The starting design was a helical minibinder of 76 residues, modelled against an SHSP domain-containing protein from an unclassified Chloroflexota bacterium.

Target sequence: MDEFFSFQPLAELRMIREALRQLLEGGWAGPRDLLPSALTSVIVLTDVLDSGRALVVRASMPGVTAEHLKVTLTGDTLTIKGEVRVDPAMEGGTYLRRERHTTTFARTLRLPIAVDAGQAEAVLREGVLTLTLPKRESVLPRAIEVSTG

Starting binder sequence: SSYESARRILEALARRNPRLADRIREGLDVLEEDGASEEDRFYSGLILIRATQTGDPELLDLAIRKVRDYFRRLAQ

Predicted starting complex, target first:
């Protein structure tokens, strides 16, 4: 069975946990006061699986559609950004004035193994992004031939 | 919808996390209580997803309690 493991540094996880605890324990008036922009940008928790020949990355970005999703890989640095818009007033009102209601998901992480970006595949399904990043041939196991010279 | 996406992620997390599954399902029941708008359910769902992903059951319990209290205040 393939195993996903969290690719979250302990310090980052501790920071996220503390920020969420402070939000929940404070004078929380409702979910619209949810998260400072910075905390919202850190919401994306990411799993990384080494399948042997590829890295498989899964990132949760509920409500994001493909048209508002950007994934880039520069060297070994993977950046995932998504945006979702929620419109609460469509239940029966006409806006007279509306500023944007968006939640931004973002994550940048350094991949542990060299991958071939040209062969990468990305699928967004039900708010979960799955990236399949084939490893570069140079990092795959190879047999070393022994000569008797 | 946005909330439906969040709900499905929570259901998937419950399937992947046996230790937290009952707590996650309790959170889903709270999210489905009458009186909350789509937006309230979506953002509350995000809180529960994030609490679940920390792996901290006490933080998840706290998040569920806060969402429940908030939804109940809306109903008054």
């Amino acid at each position: 069975m393939d195993e996903f493991f969290s690719f979250q540094p302990l310090a980052e996880l501790r920071m996220i946990r503390e920020a969420l605890r402070q939000l929940l324990e404070g004078g929380w008036a409702g979910p619209r006061d949810l998260l400072p922009s910075a905390l919202t940008s850190v919401i994306v928790l990411t799993d990384v699986l080494d399948s042997g020949r590829a890295l498989v990355v899964r990132a949760s970005m509920p409500g994001v559609t493909a048209e508002h999703l950007k994934v880039t890989l520069t060297g070994d640095t993977l950046t995932i950004k998504g945006e979702v818009r929620v419109d609460p007033a469509m239940e029966g009102g006409t806006y007279l004035r509306r500023e944007r209601h968006t939640t931004t998901f973002a994550r940048t992480l350094r991949l542990p193994i060299a991958v071939d970006a040209g062969q990468a595949e990305a699928v967004l399904r039900e708010g979960v992004l799955t990236l399949t990043l084939p490893k570069r041939e140079s990092v795959l196991p190879r047999a070393i031939e022994v000569s008797t010279g | 919808s946005s909330y439906e996406s969040a709900r499905r992620i929570l259901e998937a997390l419950a399937r992947r996390n046996p230790r937290l599954a009952d707590r996650i399902r309790e959170g889903l029941d709270v999210l489905e209580e009458d009186g909350a708008s789509e937006e309230d359910r979506f953002y509350s769902g995000l809180i529960l997803i994030r609490a679940t992903q920390t792996g901290d059951p006490e933080l998840l319990d706290l998040a569920i309690r806060k969402v429940r209290d908030y939804f109940r205040r809306l109903a008054q």

Binder helix 3 ran through the middle of the interface. Its F42, L46 and I49 met target P62, while its R50 lay among target I16, L20, V42 and I43. On one side, binder helix 1 reached the target loops around P62 and E126 and formed salt bridges with target E126 and D47. On the other, binder helix 4 followed the target from R17 to P31.

All structures and outcomes here were computed, and none was confirmed by experiment. Each trial edited the parent, meaning the best design up to that point, and was compared with it.

## Trial 1: S2->D

S2->D gave a poorer predicted binder. At the start of binder helix 1, serine had only grazed target G63, V84 and R85. Aspartate settled against G63 but formed no salt bridge with R85. Elsewhere, binder S5 lost its hydrogen bond to the target G63 backbone, and binder E39 and F42 lost packing against target R32 and V86. These losses may have outweighed new contacts made by binder I9 and L13. The edit was dropped.

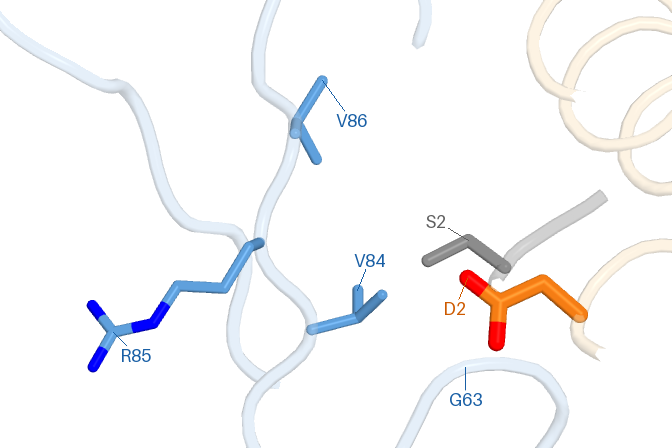
S2->D near target G63, V84, R85 and V86, with the old side chain in gray, the new one in orange and target residues in blue. Throughout, dashed lines are the polar contacts of just the one model drawn; the discussion ignores those that don't recur across predictions.

## Trial 2: R50->I

With R50->I, the modelled interface improved greatly. The arginine in helix 3 had hydrogen-bonded to the backbone of target V42 and I43, but its charge sat among nonpolar side chains. Isoleucine gave up those bonds and the contact with target I16, kept L20, V42 and I43, and added L39. A branched hydrocarbon probably suited this pocket because it filled the space without burying a charge. Binder I9 and L13 also gained contact with target L45. This design became the parent.

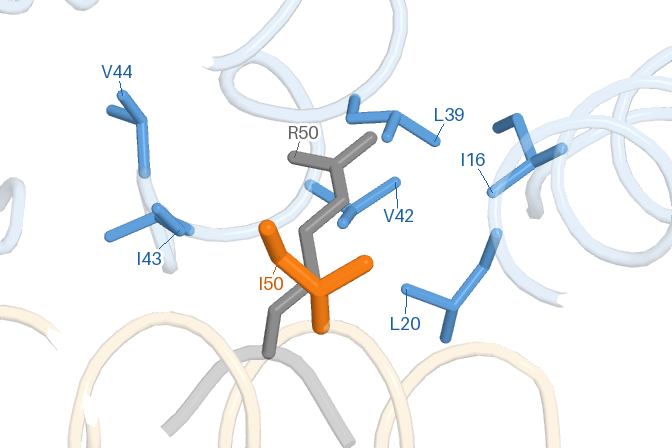
R50->I among target I16, L20, L39, V42, I43 and V44.

## Trial 3: S2->W + E39->P + R73->H

S2->W + E39->P + R73->H left predicted affinity about the same. Tryptophan extended binder helix 1 onto target V86 and hydrogen-bonded to the G63 backbone. In helix 3, proline gave up the glutamate's salt bridges with target R32 and R100 and rested against V86 and P88. In helix 4, histidine lost the arginine's faint touch on target A29. Gains and losses may have cancelled, and the parent was kept.

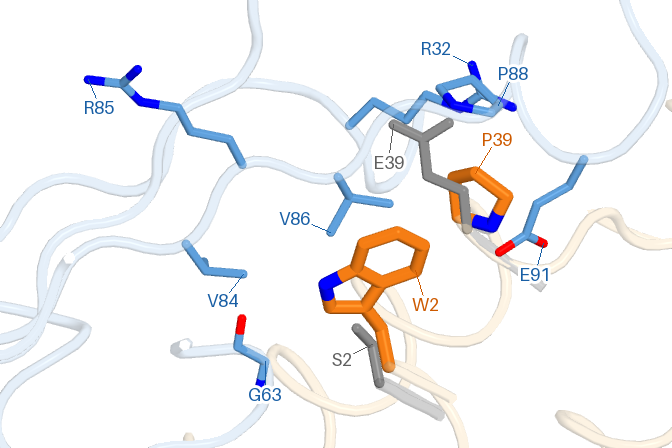
E39->P and S2->W with target R32, G63, V84, R85, V86, P88 and E91.

## Trial 4: R16->H

R16->H made no appreciable difference to the modelled interface. The arginine in binder helix 1 had formed a salt bridge with target D47, whereas histidine found no consistent partner. The bridge therefore seemed to contribute little, as is common for ion pairs that compete with water. The parent stayed unchanged.

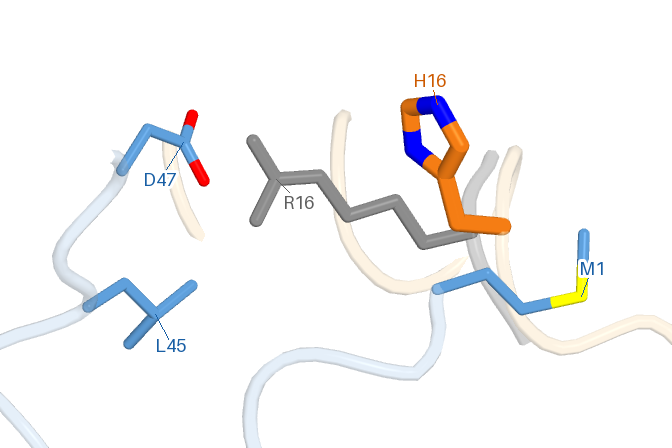
R16->H beside target M1, L45 and D47.

## Trial 5: R16->M + S44->D

The R16->M + S44->D variant was a much poorer predicted binder. It could not be placed reliably on the target, so its contacts were unknown. Methionine could not keep the salt bridge with target D47, but trial 4 had shown that loss to be tolerable. Suspicion thus fell more on the aspartate in helix 3, which put a charge where serine had lain against target P31, although neither edit was tested alone. Both were discarded.

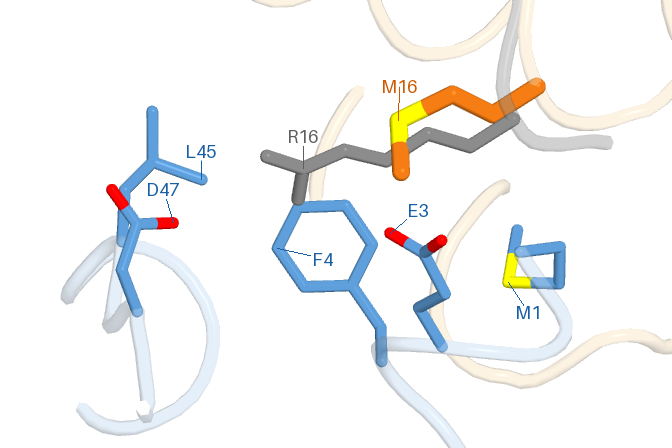
R16->M with target M1, E3, F4, L45 and D47.

## Trial 6: I47->F + A51->G + G55->V

Predicted binding was essentially unchanged by I47->F + A51->G + G55->V. In helix 3, the parent's I47 only brushed target L23, L24, W28 and L35, while the larger phenylalanine made firm contact with L20, L24 and W28. Glycine, like the alanine before it, hardly reached target L20. The valine in the following loop met target F7 and made a backbone hydrogen bond to R17. However, binder Q53 lost its hydrogen bond to target V42, and binder D56 its salt bridge with target R21, possibly offsetting the added packing. None of the edits was retained.

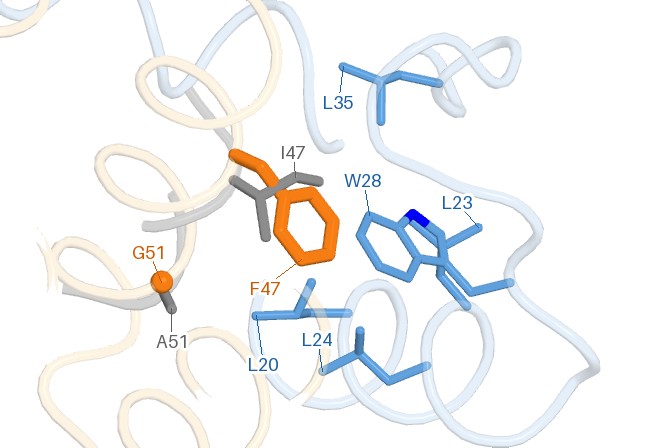
I47->F and A51->G facing target L20, L23, L24, W28 and L35.

## Trial 7: L46->E + T54->D

The modelled interface deteriorated sharply with L46->E + T54->D, and no dependable binding arrangement emerged. Binder L46, in the middle of helix 3, had been surrounded by target L35, I43, P62 and F105. Burying a carboxylate there would be costly, which offered a likely explanation. Binder T54 had lain against target R17 and made a backbone hydrogen bond to it, and its replacement may also have contributed. The pair was rejected.

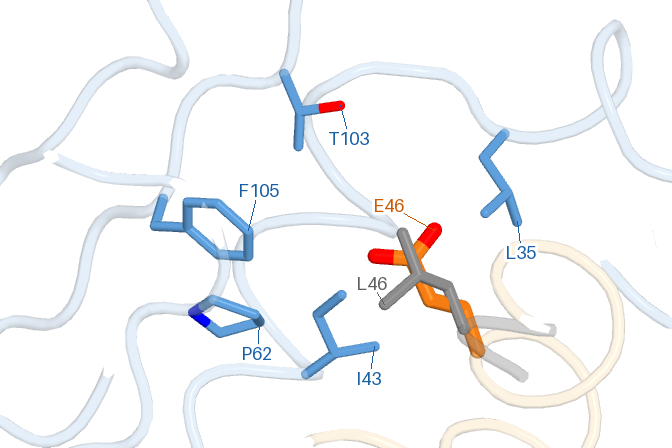
L46->E among target L35, I43, P62, T103 and F105.

## Trial 8: I50->A

I50->A was expected to reduce affinity. Alanine still touched target L39 and I43, but it no longer reached L20 or V42, and new contact between binder I47 and target L35 did not compensate. Together with trial 2, this suggested that the pocket needed enough bulk to fill it as well as nonpolar character. Isoleucine stayed.

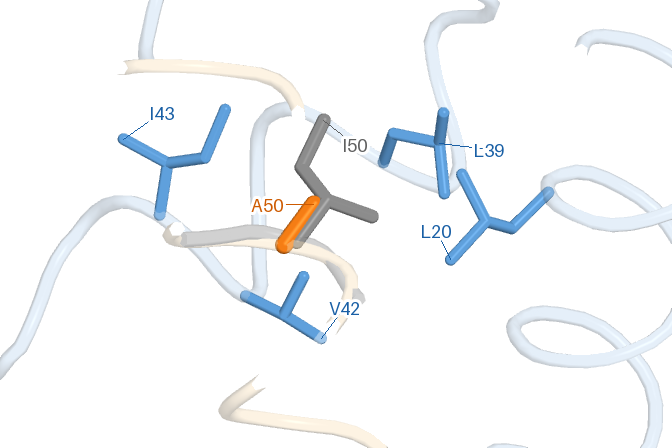
I50->A with target L20, L39, V42 and I43.

## Trial 9: Y43->A + T54->I

Y43->A + T54->I was neither a better nor a poorer predicted binder. Alanine in helix 3 kept the tyrosine's contact with target P31 and also touched R32. At the end of that helix, isoleucine traded the backbone hydrogen bond to target R17 for broader packing across I16, R17 and L20. Meanwhile, binder E39 lost its salt bridge with target R32, and binder I50 lost contact with target L20. Neither original side chain appeared indispensable, though one edit could have masked the other. The parent was retained.

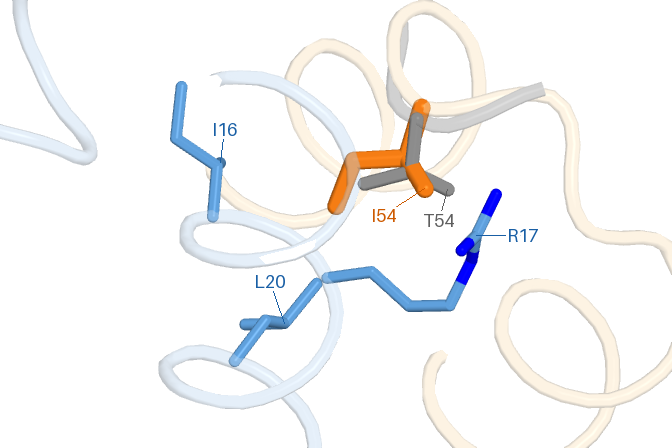
T54->I beside target I16, R17 and L20.

## Trial 10: F42->M

F42->M was expected to reduce affinity substantially. The phenylalanine in helix 3 had rested against target P62, G63 and V84, whereas methionine lost P62 and only skimmed the other two. Binder I9 and I49 also lost contact with target L45 and I43, respectively. Both side chains are hydrophobic, so shape was the probable cause: a flat, rigid ring can cover a proline and glycine surface that a flexible chain fits poorly. Phenylalanine was kept.

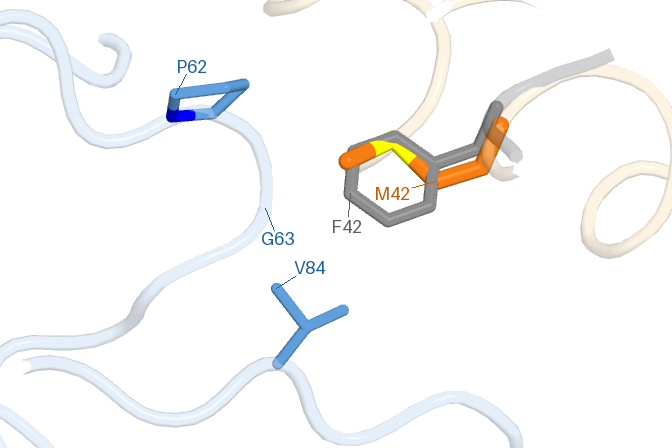
F42->M against target P62, G63 and V84.

## Trial 11: K66->V

Under K66->V, the modelled interface deteriorated. The lysine in helix 4 had lain along target L24 and W28 and hydrogen-bonded to the L24 backbone. Valine kept that packing and added target L23, but could not make the bond. The binder also shifted, gaining contacts at the start of helix 3 while helix 1 lost packing against target L45, S60 and P62. The lysine's reach and polar tip may have helped hold the binder in register. The edit was not carried forward.

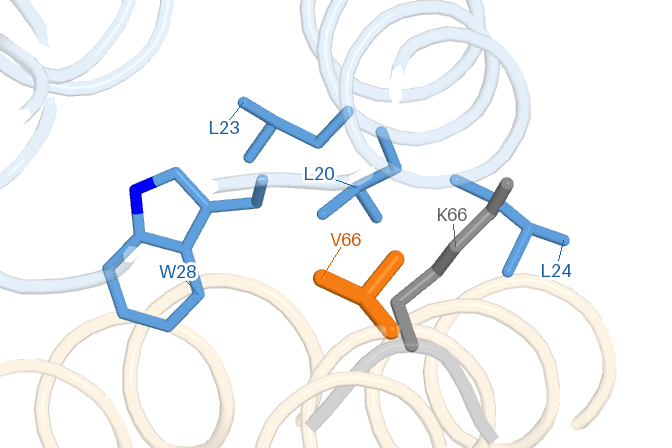
K66->V with target L20, L23, L24 and W28, the old binder laid onto the new pose.

## Trial 12: T54->E + L59->F + L62->Q

T54->E + L59->F + L62->Q produced a far poorer predicted binder, with no trustworthy placement on the target. In the parent, binder T54 met target R17, while in helix 4 binder L59 met target R17, L20 and R21, and binder L62 met target L24 and E25. Added charge, extra bulk and the loss of a nonpolar side chain could each have disturbed the fit along this target helix, and their effects could not be separated. All were dropped.

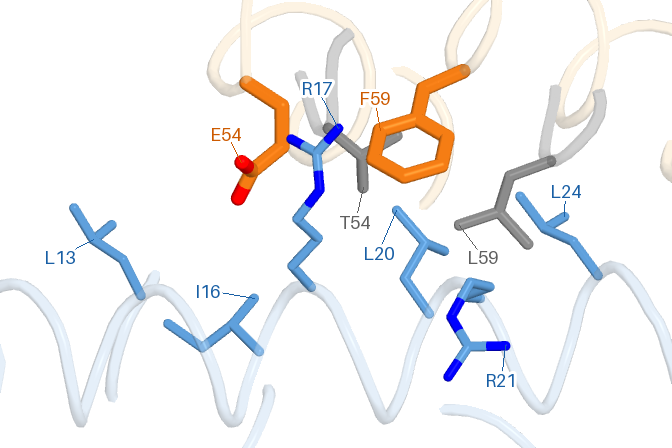
T54->E and L59->F along target L13, I16, R17, L20, R21 and L24.

## Trial 13: S5->E + Q53->A

S5->E + Q53->A was expected to enhance affinity. In helix 1, glutamate kept the serine's contact with target P62 and its hydrogen bond to the G63 backbone. It also reached target E126 and G127 and hydrogen-bonded to the G127 backbone, so the longer side chain linked two target loops. In helix 3, alanine gave up the glutamine's hydrogen bond to the target V42 backbone and its packing on V42 and L45. The contacts pointed to glutamate as the likelier source of the gain, but it was not tested alone. Both edits passed into the new parent.

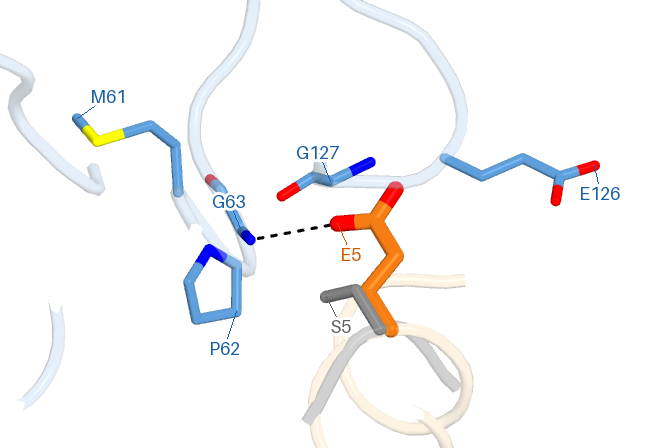
S5->E with target M61, P62, G63, E126 and G127.

## Trial 14: Y43->F + I47->W + A53->Q

The modelled interface improved with Y43->F + I47->W + A53->Q, all in helix 3. Where isoleucine had made only glancing contact, tryptophan spread across target L20, L23, L24, W28, P31, D33 and L35 and hydrogen-bonded to the P31 backbone. Its large ring system and NH group plausibly suited this nonpolar hollow edged by backbone. Phenylalanine kept the tyrosine's contacts with target P31 and V86 and added V84, while the restored glutamine regained its bond to the target V42 backbone. Tryptophan changed the contacts most, but the credit belonged to the combination, which became the parent.

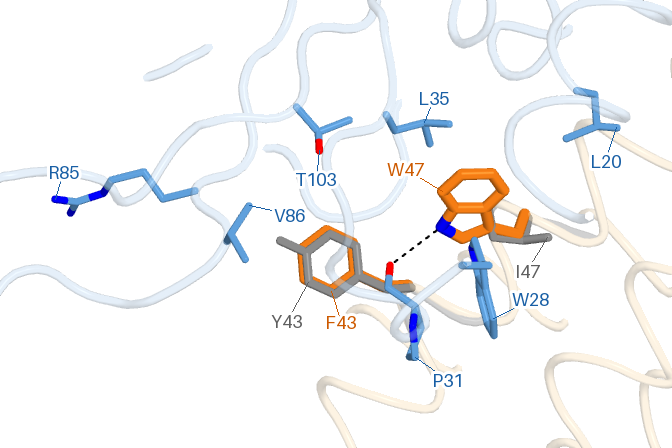
I47->W and Y43->F with target L20, W28, P31, L35, R85, V86 and T103.

## Trial 15: E39->D + D56->G

E39->D + D56->G yielded a poorer predicted binder. The shorter aspartate in helix 3 scarcely reached target R32 and lost the glutamate's salt bridge. Glycine in the loop before helix 4 removed the bridge to target R21 and may have loosened the loop. Each bridge had disappeared in earlier trials without a net penalty, so the cost may have come from losing both, or from the glycine itself. The parent stood.

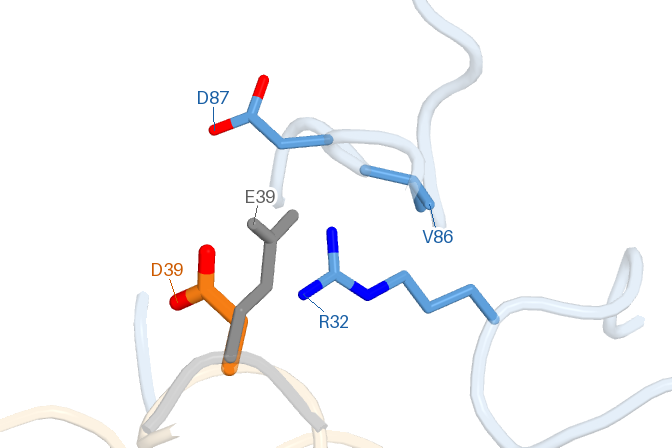
E39->D near target R32, V86 and D87.

## Trial 16: S2->Q + W47->R + L59->E

S2->Q + W47->R + L59->E was expected to reduce affinity greatly, and the variant found no reliable position on the target. Binder S2 had been marginal to the interface, lightly touching target G63. Arginine at binder position 47 introduced a charge into the leucine-rich hollow that tryptophan had filled, a plausible cause of the decline. Glutamate also removed binder L59's nonpolar contact with target R17 and R21, so no single edit could be blamed. The variant was discarded.

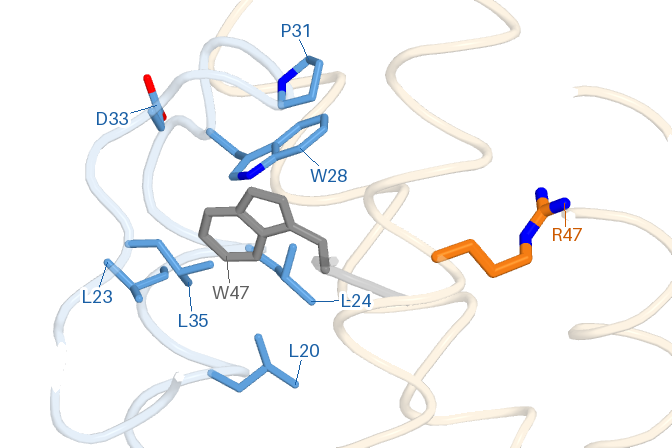
W47->R with target L20, L23, L24, W28, P31, D33 and L35, the variant laid onto the earlier design's pose.

## The resulting design

The best design came from trial 14 and differed from the start by S5->E + Y43->F + I47->W + R50->I. It was a far better predicted binder than the starting design, and its interface was modelled with confidence.

Final binder sequence: SSYEEARRILEALARRNPRLADRIREGLDVLEEDGASEEDRFFSGLWLIIATQTGDPELLDLAIRKVRDYFRRLAQ

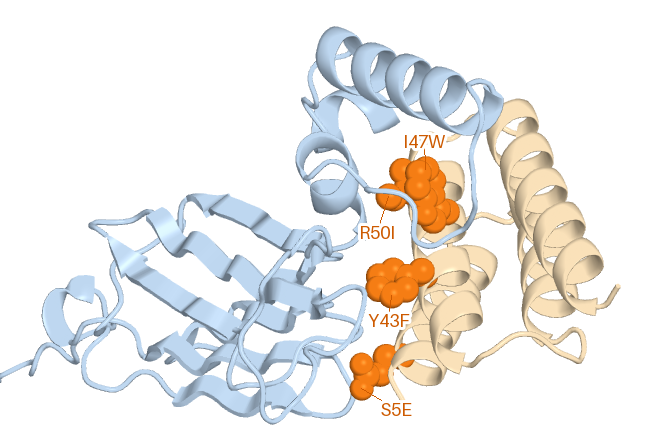
The whole final complex, with the target in pale blue, the binder in pale orange and the side chains that differ from the start as orange spheres.

## What the predictions favored

The predictions favored a nonpolar face on binder helix 3. Single edits supported an aromatic ring at binder position 42, against target P62, G63 and V84, and a substantial aliphatic side chain at position 50, among target L20, L39, V42 and I43. Evidence from combined edits favored leucine at binder position 46, against target I43, P62 and F105, and tryptophan at position 47, between the target's L20–L24 helix surface and P31.

Around this core, the favored polar side chains were long enough to reach target backbone: binder E5 to target G63 and G127, and binder K66 to target L24. Salt bridges seemed individually less important, particularly that of binder R16, although the design retaining both binder E39 and D56 was preferred.

The predictions argued against charge at binder position 50, a small side chain there, methionine at 42, valine at 66 and aspartate at 2. Less certainly, because the edits came in groups, they also disfavored new charges at binder positions 44, 46, 47, 54 and 59.